Student: The target is a pentapeptide repeat-containing protein from Alphaproteobacteria.

Target sequence: MHTIAKHHEEVLDLSGAFIRRTNLDGANLAKANLTGADCTNVSFRGANFSGAILDGTILRGADLSDAIGLDKAQLSKAIIDKSTVLPNYLR

Starting minibinder: EEEEEEEESELSIELMLKIIQLMIKYAEKNGMKNLGDVLKKFAKEFKKQKDEEEARKIAKKIFKVFAKNI

Folding the sequences together gives this model.
């Protein structure tokens, strides 16, 4: 029971991380803490952002195409610009 | 560049890769699937670097991410 719950509820802490130019396509970032992380030019195609914390997350040039579970409230707290590729459902 | 005066730089890069691989194994053994997956993706980027300084920058981010999640 304990092990199963731990295996299924993993939450990543990436706060403050410098992960520029990394390919994180398909990564499970559900409920992950990305507060203040530098994700400049990171590929997040198809990554799961459900419940992820994006406060101050730098997403300039990041590719969020097909990202799952991303909403406007999360993105409003992130740092994006015209180079950030948003999934169609958030245009 | 080819003549390593054994400043431990080359051994440090090779050692960093070994440490990263051990971190991935640790995550897998402890059921930390998401951490392990992310570390593998960072390790792939680390291995692609031909510039030692860029490789060290990637290794530093890997070490920090690992430390935050154990």
């Amino acid at each position: 029971m304990h092990t199963i719950a731990k295996h299924h509820e993993e939450v990543l802490d990436l706060s403050g991380a410098f992960i520029r130019r990394t390919n994180l396509d398909g990564a499970n970032l559900a409920k992950a803490n990305l507060t203040g992380a530098d994700c400049t030019n990171v590929s997040f195609r198809g990554a799961n952002f459900s419940g992820a914390i994006l406060d101050g997350t730098i997403l300039r040039g990041a590719d969020l195409s097909d990202a799952i579970g991303l909403d406007k409230a999360q993105l409003s707290k992130a740092i994006i610009d015209k180079s950030t590729v948003l999934p169609n459902y958030l245009r | 560049e080819e003549e390593e005066e054994e400043e431990e730089s080359e051994l440090s890069i090779e050692l960093m890769l070994k440490i990263i691989q051990l971190m991935i194994k640790y995550a897998e053994k402890n059921g930390m699937k998401n951490l392990g997956d992310v570390l593998k993706k960072f390790a792939k980027e680390f291995k692609k670097q031909k510039d030692e300084e860029e490789a060290r920058k990637i290794a530093k981010k890997i070490f920090k991410v690992f430390a935050k999640n154990i």

Tutor: All structures and changes in binding discussed here are predicted, not measured.

Student: The first design swaps binder Asp37 to Gln, Glu45 to Asn and Val65 to Ile. Asp37 grazes target Ala27, Glu45 grazes target Arg21, and Val65 rests on target Leu14. Is this tolerated without loss of affinity?

Tutor: Yes, with predicted affinity about unchanged. Gln37 meets target Ala27 and hydrogen-bonds to the backbone of Gly26 and Asn28, Asn45 brushes target Arg21 and Thr22, and Ile65 stays on Leu14. The new bonds may merely replace bonds to water. The starting design remains the template, meaning the best so far, on which each new design is built.

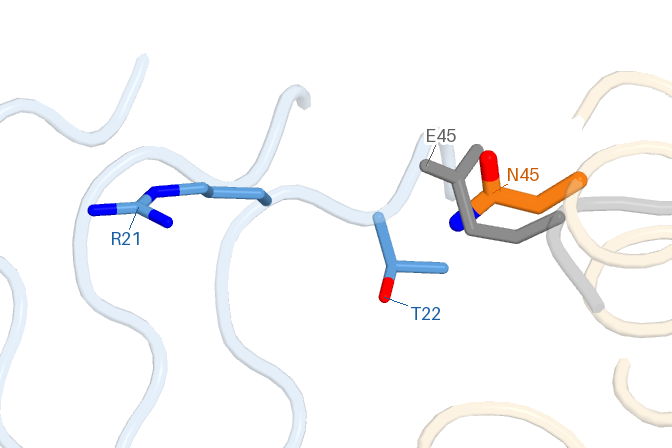
Binder Glu45 to Asn near target Arg21 and Thr22, with the old side chain gray, the new one orange and target residues blue. Throughout, dashed lines are the polar contacts of just the one model drawn; some don't hold up in repeat predictions, and the text doesn't count them.

Student: Binder Leu35 touches target Leu12 and bonds through its backbone to Glu10, Phe42 covers target Ile19, Thr22 and Leu24, and Asn69 bonds to the backbone of target Asp13. With Leu35 to Gly, Phe42 to His and Asn69 to Val, would binding get stronger?

Tutor: No, it is predicted to weaken greatly. No reliable bound arrangement emerges. Lost hydrophobic surface, a lost hydrogen bond or a helix loosened by glycine could each contribute.

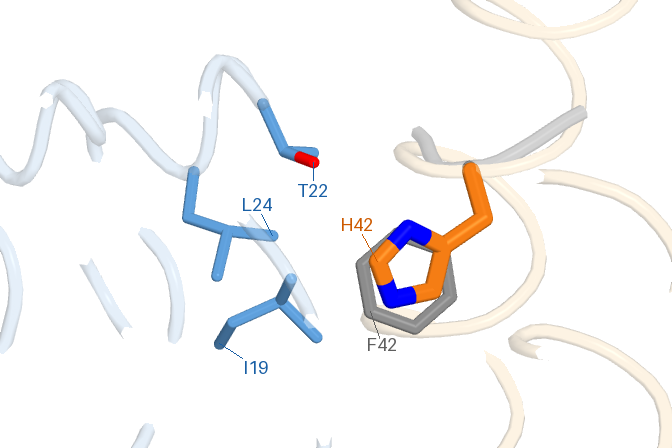
Binder Phe42 to His, overlaid on the template's pose, with target Ile19, Thr22 and Leu24.

Student: Summarise the binding consequence of Met32 to Lys, Asn34 to Gln and Lys41 to Leu. In the binder's loop, Met32 grazes target Glu10. On helix 2, Asn34 bonds to Glu10 and touches target Leu12 and Asn28, while Lys41 lies on target Leu24 and Ala27 and bonds to the backbone of Asp25.

Tutor: Enhanced binding is predicted, and this becomes the template. Lys32 forms a salt bridge with Glu10, Gln34 bonds to the target backbone at Leu12, Asn28 and Ala30, and Leu41 sits on Leu24 and Ala27. Binder Lys33 and Leu35 lose their backbone bonds to Glu10, and Phe42 leaves Leu24. Charge pairing, a longer amide and a better hydrophobic match are all plausible causes, but their shares cannot be separated.

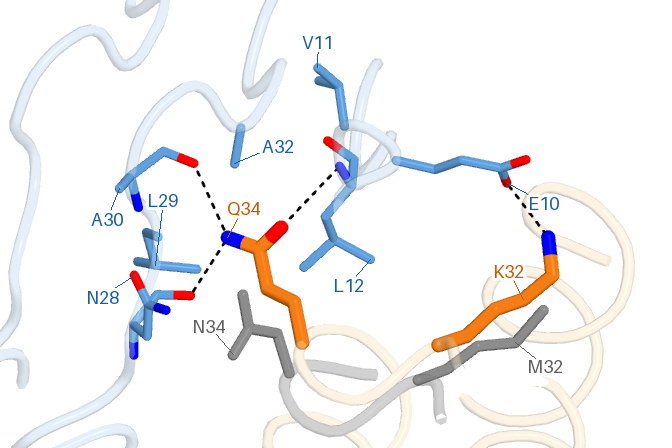
Binder Asn34 to Gln and Met32 to Lys, with target residues including Glu10, Leu12, Asn28 and Ala30.

Student: Binder Val38, on helix 2, presses against target Leu12. Is Val38 to Ala tolerated without loss of affinity?

Tutor: No, much of the predicted affinity is lost. Alanine hardly reaches Leu12 and probably leaves a hydrophobic gap, even though binder Phe42 regains target Leu24.

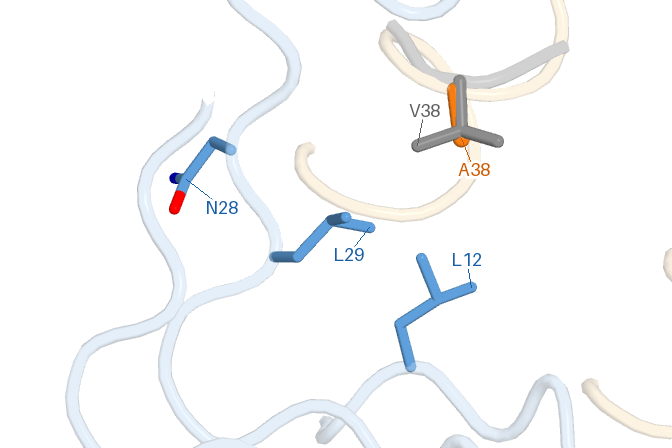
Binder Val38 to Ala beside target Leu12, Asn28 and Leu29.

Student: Further along that helix, Glu45 now lies against target Thr22 and Asn23. If the binder carried Glu45 to Asp, would binding get stronger?

Tutor: No, modelled binding stays about the same. The shorter acid keeps Thr22 and loses Asn23, suggesting that the latter contact matters little. The template keeps glutamate.

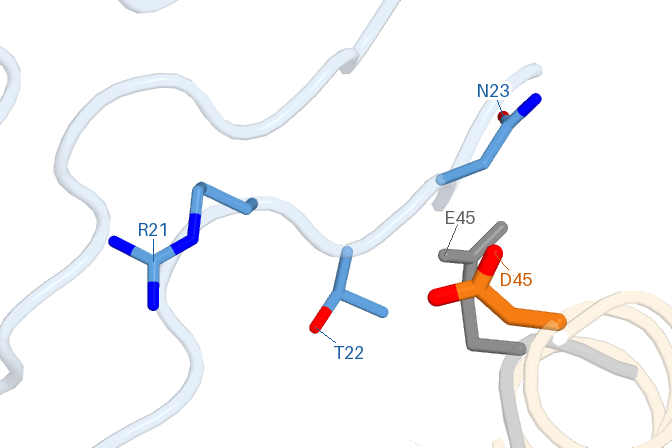
Binder Glu45 to Asp beside target Arg21, Thr22 and Asn23.

Student: Binder Lys68, on helix 3, makes a salt bridge with target Asp13 and hydrogen-bonds to Ser15. Summarise the consequence of Lys68 to Glu.

Tutor: Reduced binding is expected. Those bonds disappear, and the new acid sits close to Asp13, where the negative charges probably repel each other.

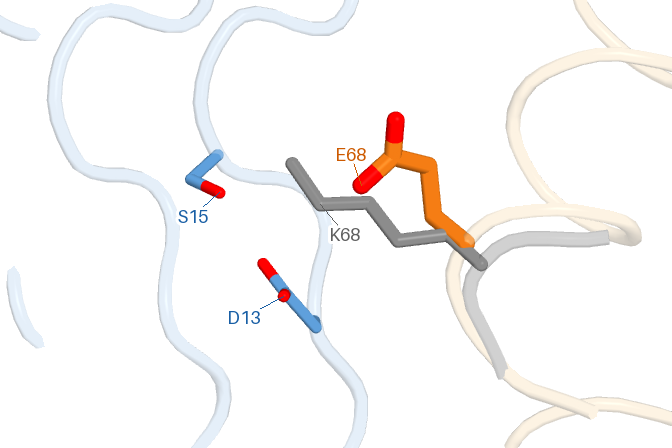
Binder Lys68 to Glu beside target Asp13 and Ser15.

Student: Gly31, in the binder's loop, has no lasting contact with the target. Is Gly31 to His tolerated?

Tutor: Yes, with computed affinity essentially unchanged. Histidine only skims target Glu10, apparently too lightly to matter, and binder Phe42 regains target Leu24. The swap is not carried forward.

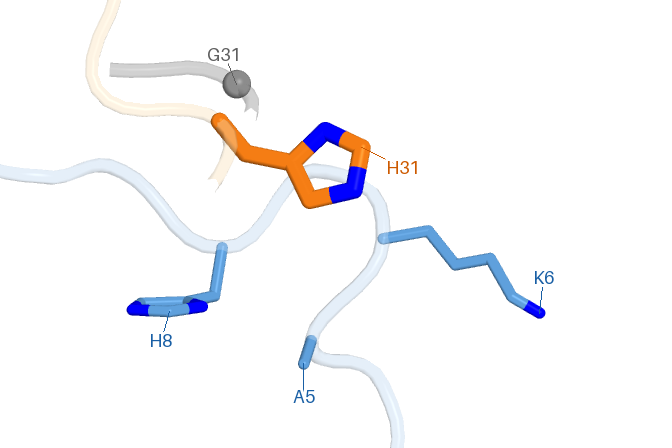
Binder Gly31 to His with target Ala5, Lys6 and His8.

Student: Lys33, at the start of helix 2, also lacks a steady partner on the target. If the binder carried Lys33 to Ile, would it bind more strongly?

Tutor: No, predicted binding weakens sharply, and the binder cannot be placed with confidence. The contacts do not explain this.

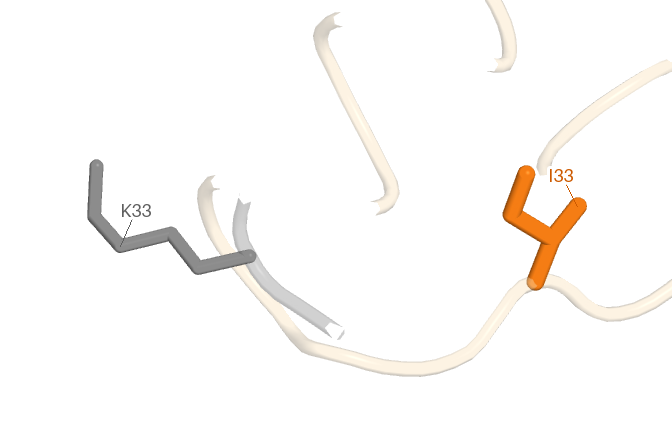
Binder Lys33 to Ile, overlaid on the template's pose, with no target residue near enough to draw.

Student: Binder Lys32 pairs with target Glu10, Gln34 bonds to the target backbone at Leu12, Asn28 and Ala30, and Lys68 holds target Asp13 and Ser15. Summarise the effect of Lys32 to Arg, Gln34 to Phe and Lys68 to Arg together.

Tutor: Greatly reduced binding is predicted, with no dependable picture of the complex. The arginines preserve charge, whereas a phenyl ring cannot make glutamine's hydrogen bonds. That makes position 34 the natural suspect, though this design does not isolate it.

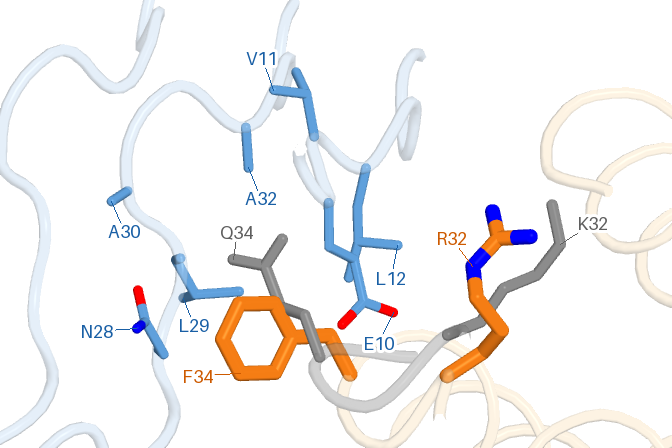
Binder Gln34 to Phe and Lys32 to Arg, with target residues including Glu10, Leu12, Asn28 and Ala30.

Student: Is binder Lys32 to Asp tolerated on its own, given the lysine's salt bridge to target Glu10?

Tutor: No, predicted affinity falls. Aspartate finds no steady target contact. An acid cannot pair with Glu10 as lysine does, which suggests that the positive charge is useful here.

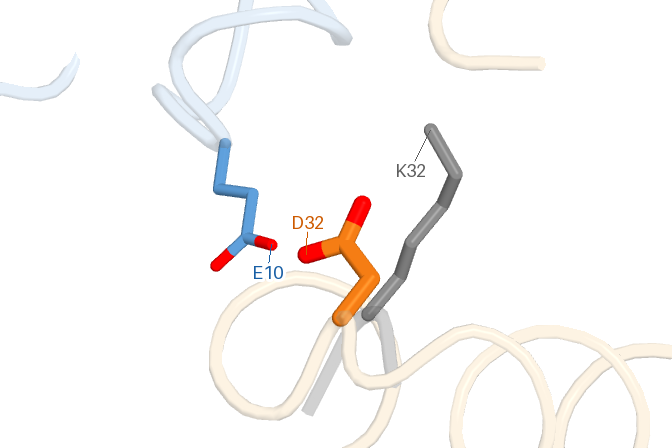
Binder Lys32 to Asp with target Glu10.

Student: Back to Val38, which rests on target Leu12. If the binder carried Val38 to Ile, would binding get stronger?

Tutor: No, it is expected to stay about level. Isoleucine keeps Leu12 and also reaches target Leu24. Taken with the alanine result, this suggests that valine supplies enough bulk and a little more is simply accommodated. The template keeps valine.

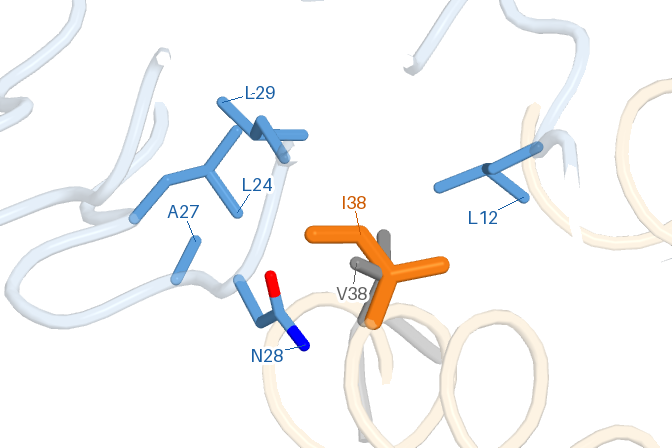
Binder Val38 to Ile among target Leu12, Leu24, Ala27, Asn28 and Leu29.

Student: On binder helix 3, Lys61 currently leans on target Phe18 and bonds to its backbone. Summarise the consequence of Lys61 to Leu.

Tutor: Enhanced binding is predicted, making this the new template. Leu61 settles on target Ile19, and binder Phe42 regains target Leu24. Covering Ile19 with a nonpolar side chain probably outweighs the lost hydrogen bond.

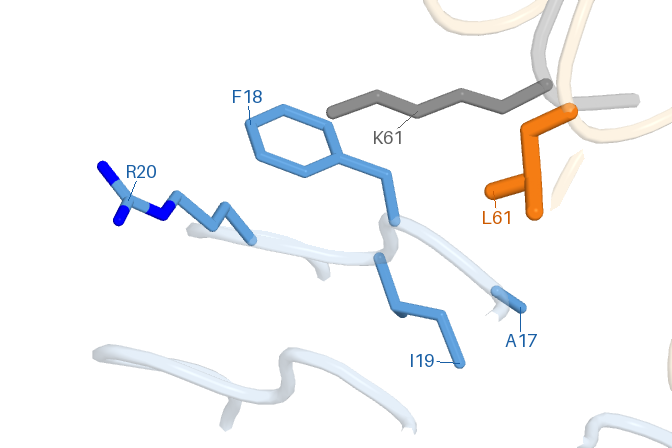
Binder Lys61 to Leu beside target Ala17, Phe18, Ile19 and Arg20.

Student: So binder Phe42 again spans target Ile19, Thr22 and Leu24. Is Phe42 to Asn tolerated?

Tutor: No, computed affinity drops steeply, and no convincing bound pose remains. A small polar amide presumably cannot replace a broad ring on this largely hydrophobic patch.

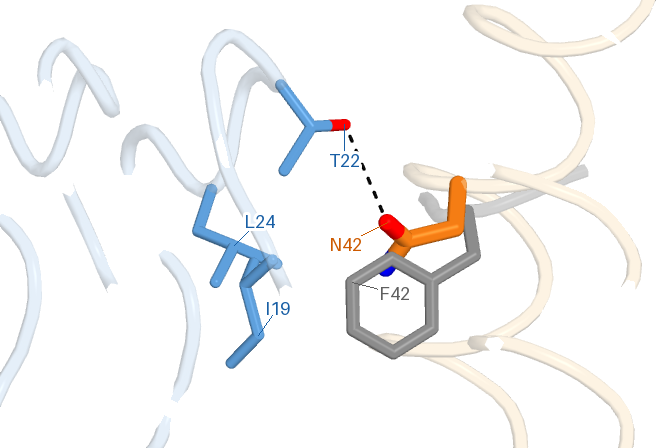
Binder Phe42 to Asn with target Ile19, Thr22 and Leu24.

Student: In this template, Gln34 touches target Glu10 and Leu12, bonds through its own backbone to Glu10, and bonds to the target backbone at Asn28 and Ala30. If the binder carried Gln34 to Glu, would binding get stronger?

Tutor: No, it is predicted to become far weaker. Glutamate only brushes Leu12 and Asn28. It has nearly the same shape but lacks the amide's hydrogen-bond donor, so it probably cannot satisfy the target's backbone carbonyls.

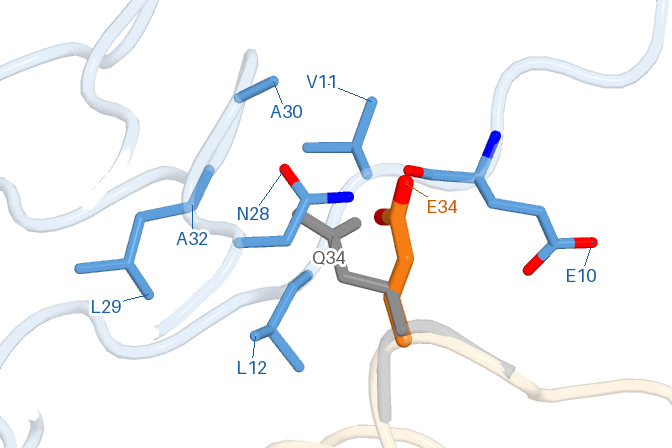
Binder Gln34 to Glu, with target residues including Glu10, Leu12, Asn28 and Ala30.

Student: Summarise the effect of binder Phe42 to Val, Leu61 to Trp and Lys68 to Tyr. Phe42 covers target Ile19, Thr22 and Leu24, Leu61 shares Ile19, and Lys68 touches target Asp13 and bonds to Ser15.

Tutor: Greatly reduced binding is predicted. Trp61 spreads over target Leu14, Ala17, Phe18 and Ile19, but Val42 keeps only Thr22, and Tyr68 touches Asp13 without bonding to Ser15. The losses may outweigh the added surface, though no single swap can be blamed.

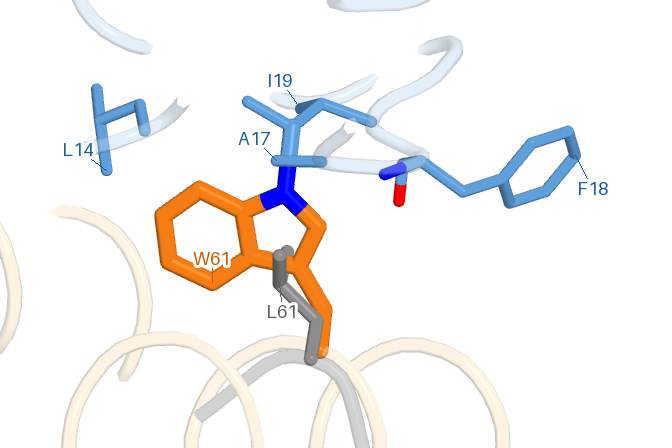
Binder Leu61 to Trp beside target Leu14, Ala17, Phe18 and Ile19.

Student: Binder Lys33 now makes a backbone hydrogen bond to target Glu10. Is Lys33 to Pro tolerated without loss of affinity?

Tutor: Yes, and predicted affinity even improves, so this becomes the template. Pro33 only grazes Glu10, while binder Lys32 now lies against it. Proline often suits the start of a helix and may steady this turn in a way isoleucine cannot, though the contacts alone do not establish that.

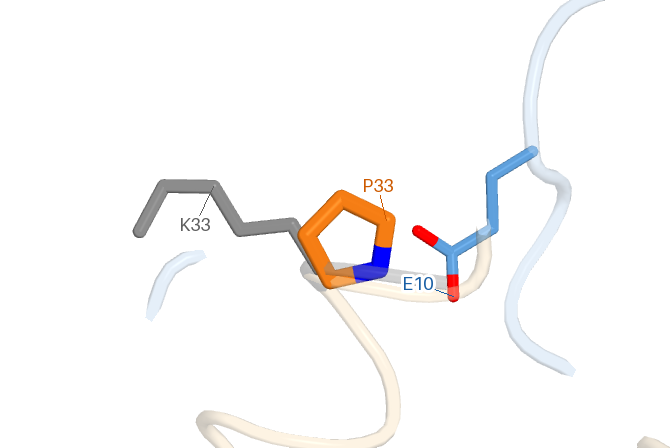
Binder Lys33 to Pro beside target Glu10.

Student: Which design is best overall?

Tutor: This last one, predicted to bind far better than the start. It carries Met32 to Lys, Lys33 to Pro, Asn34 to Gln, Lys41 to Leu and Lys61 to Leu.

Final sequence: EEEEEEEESELSIELMLKIIQLMIKYAEKNGKPQLGDVLKLFAKEFKKQKDEEEARKIAKLIFKVFAKNI

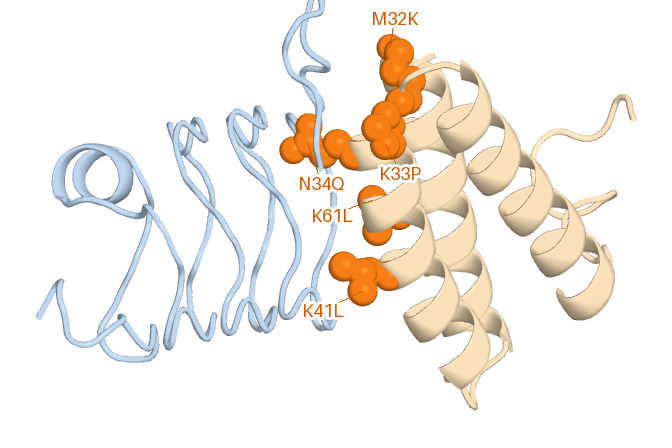
The final complex, with the target pale blue, the binder pale orange and side chains that differ from the start as orange spheres.

Student: What does this target want from a binder?

Tutor: The predictions favor a hydrophobic center: valine or isoleucine at binder position 38 against target Leu12, phenylalanine at 42 across target Ile19, Thr22 and Leu24, and leucine at 61 on Ile19. Binder Leu35, Leu41 and Val65 extend that surface, though none is tested alone. Around it, they favor glutamine at 34 for bonding to the target backbone, lysines at 32 and 68 facing target Glu10 and Asp13, and proline at 33 to open helix 2.

Binder positions 31, 37 and 45 appear more forgiving. The predictions argue against acids at 32, 34 or 68, isoleucine at 33, shrinking 38 to alanine, and trading the ring at 42 for a small polar side chain.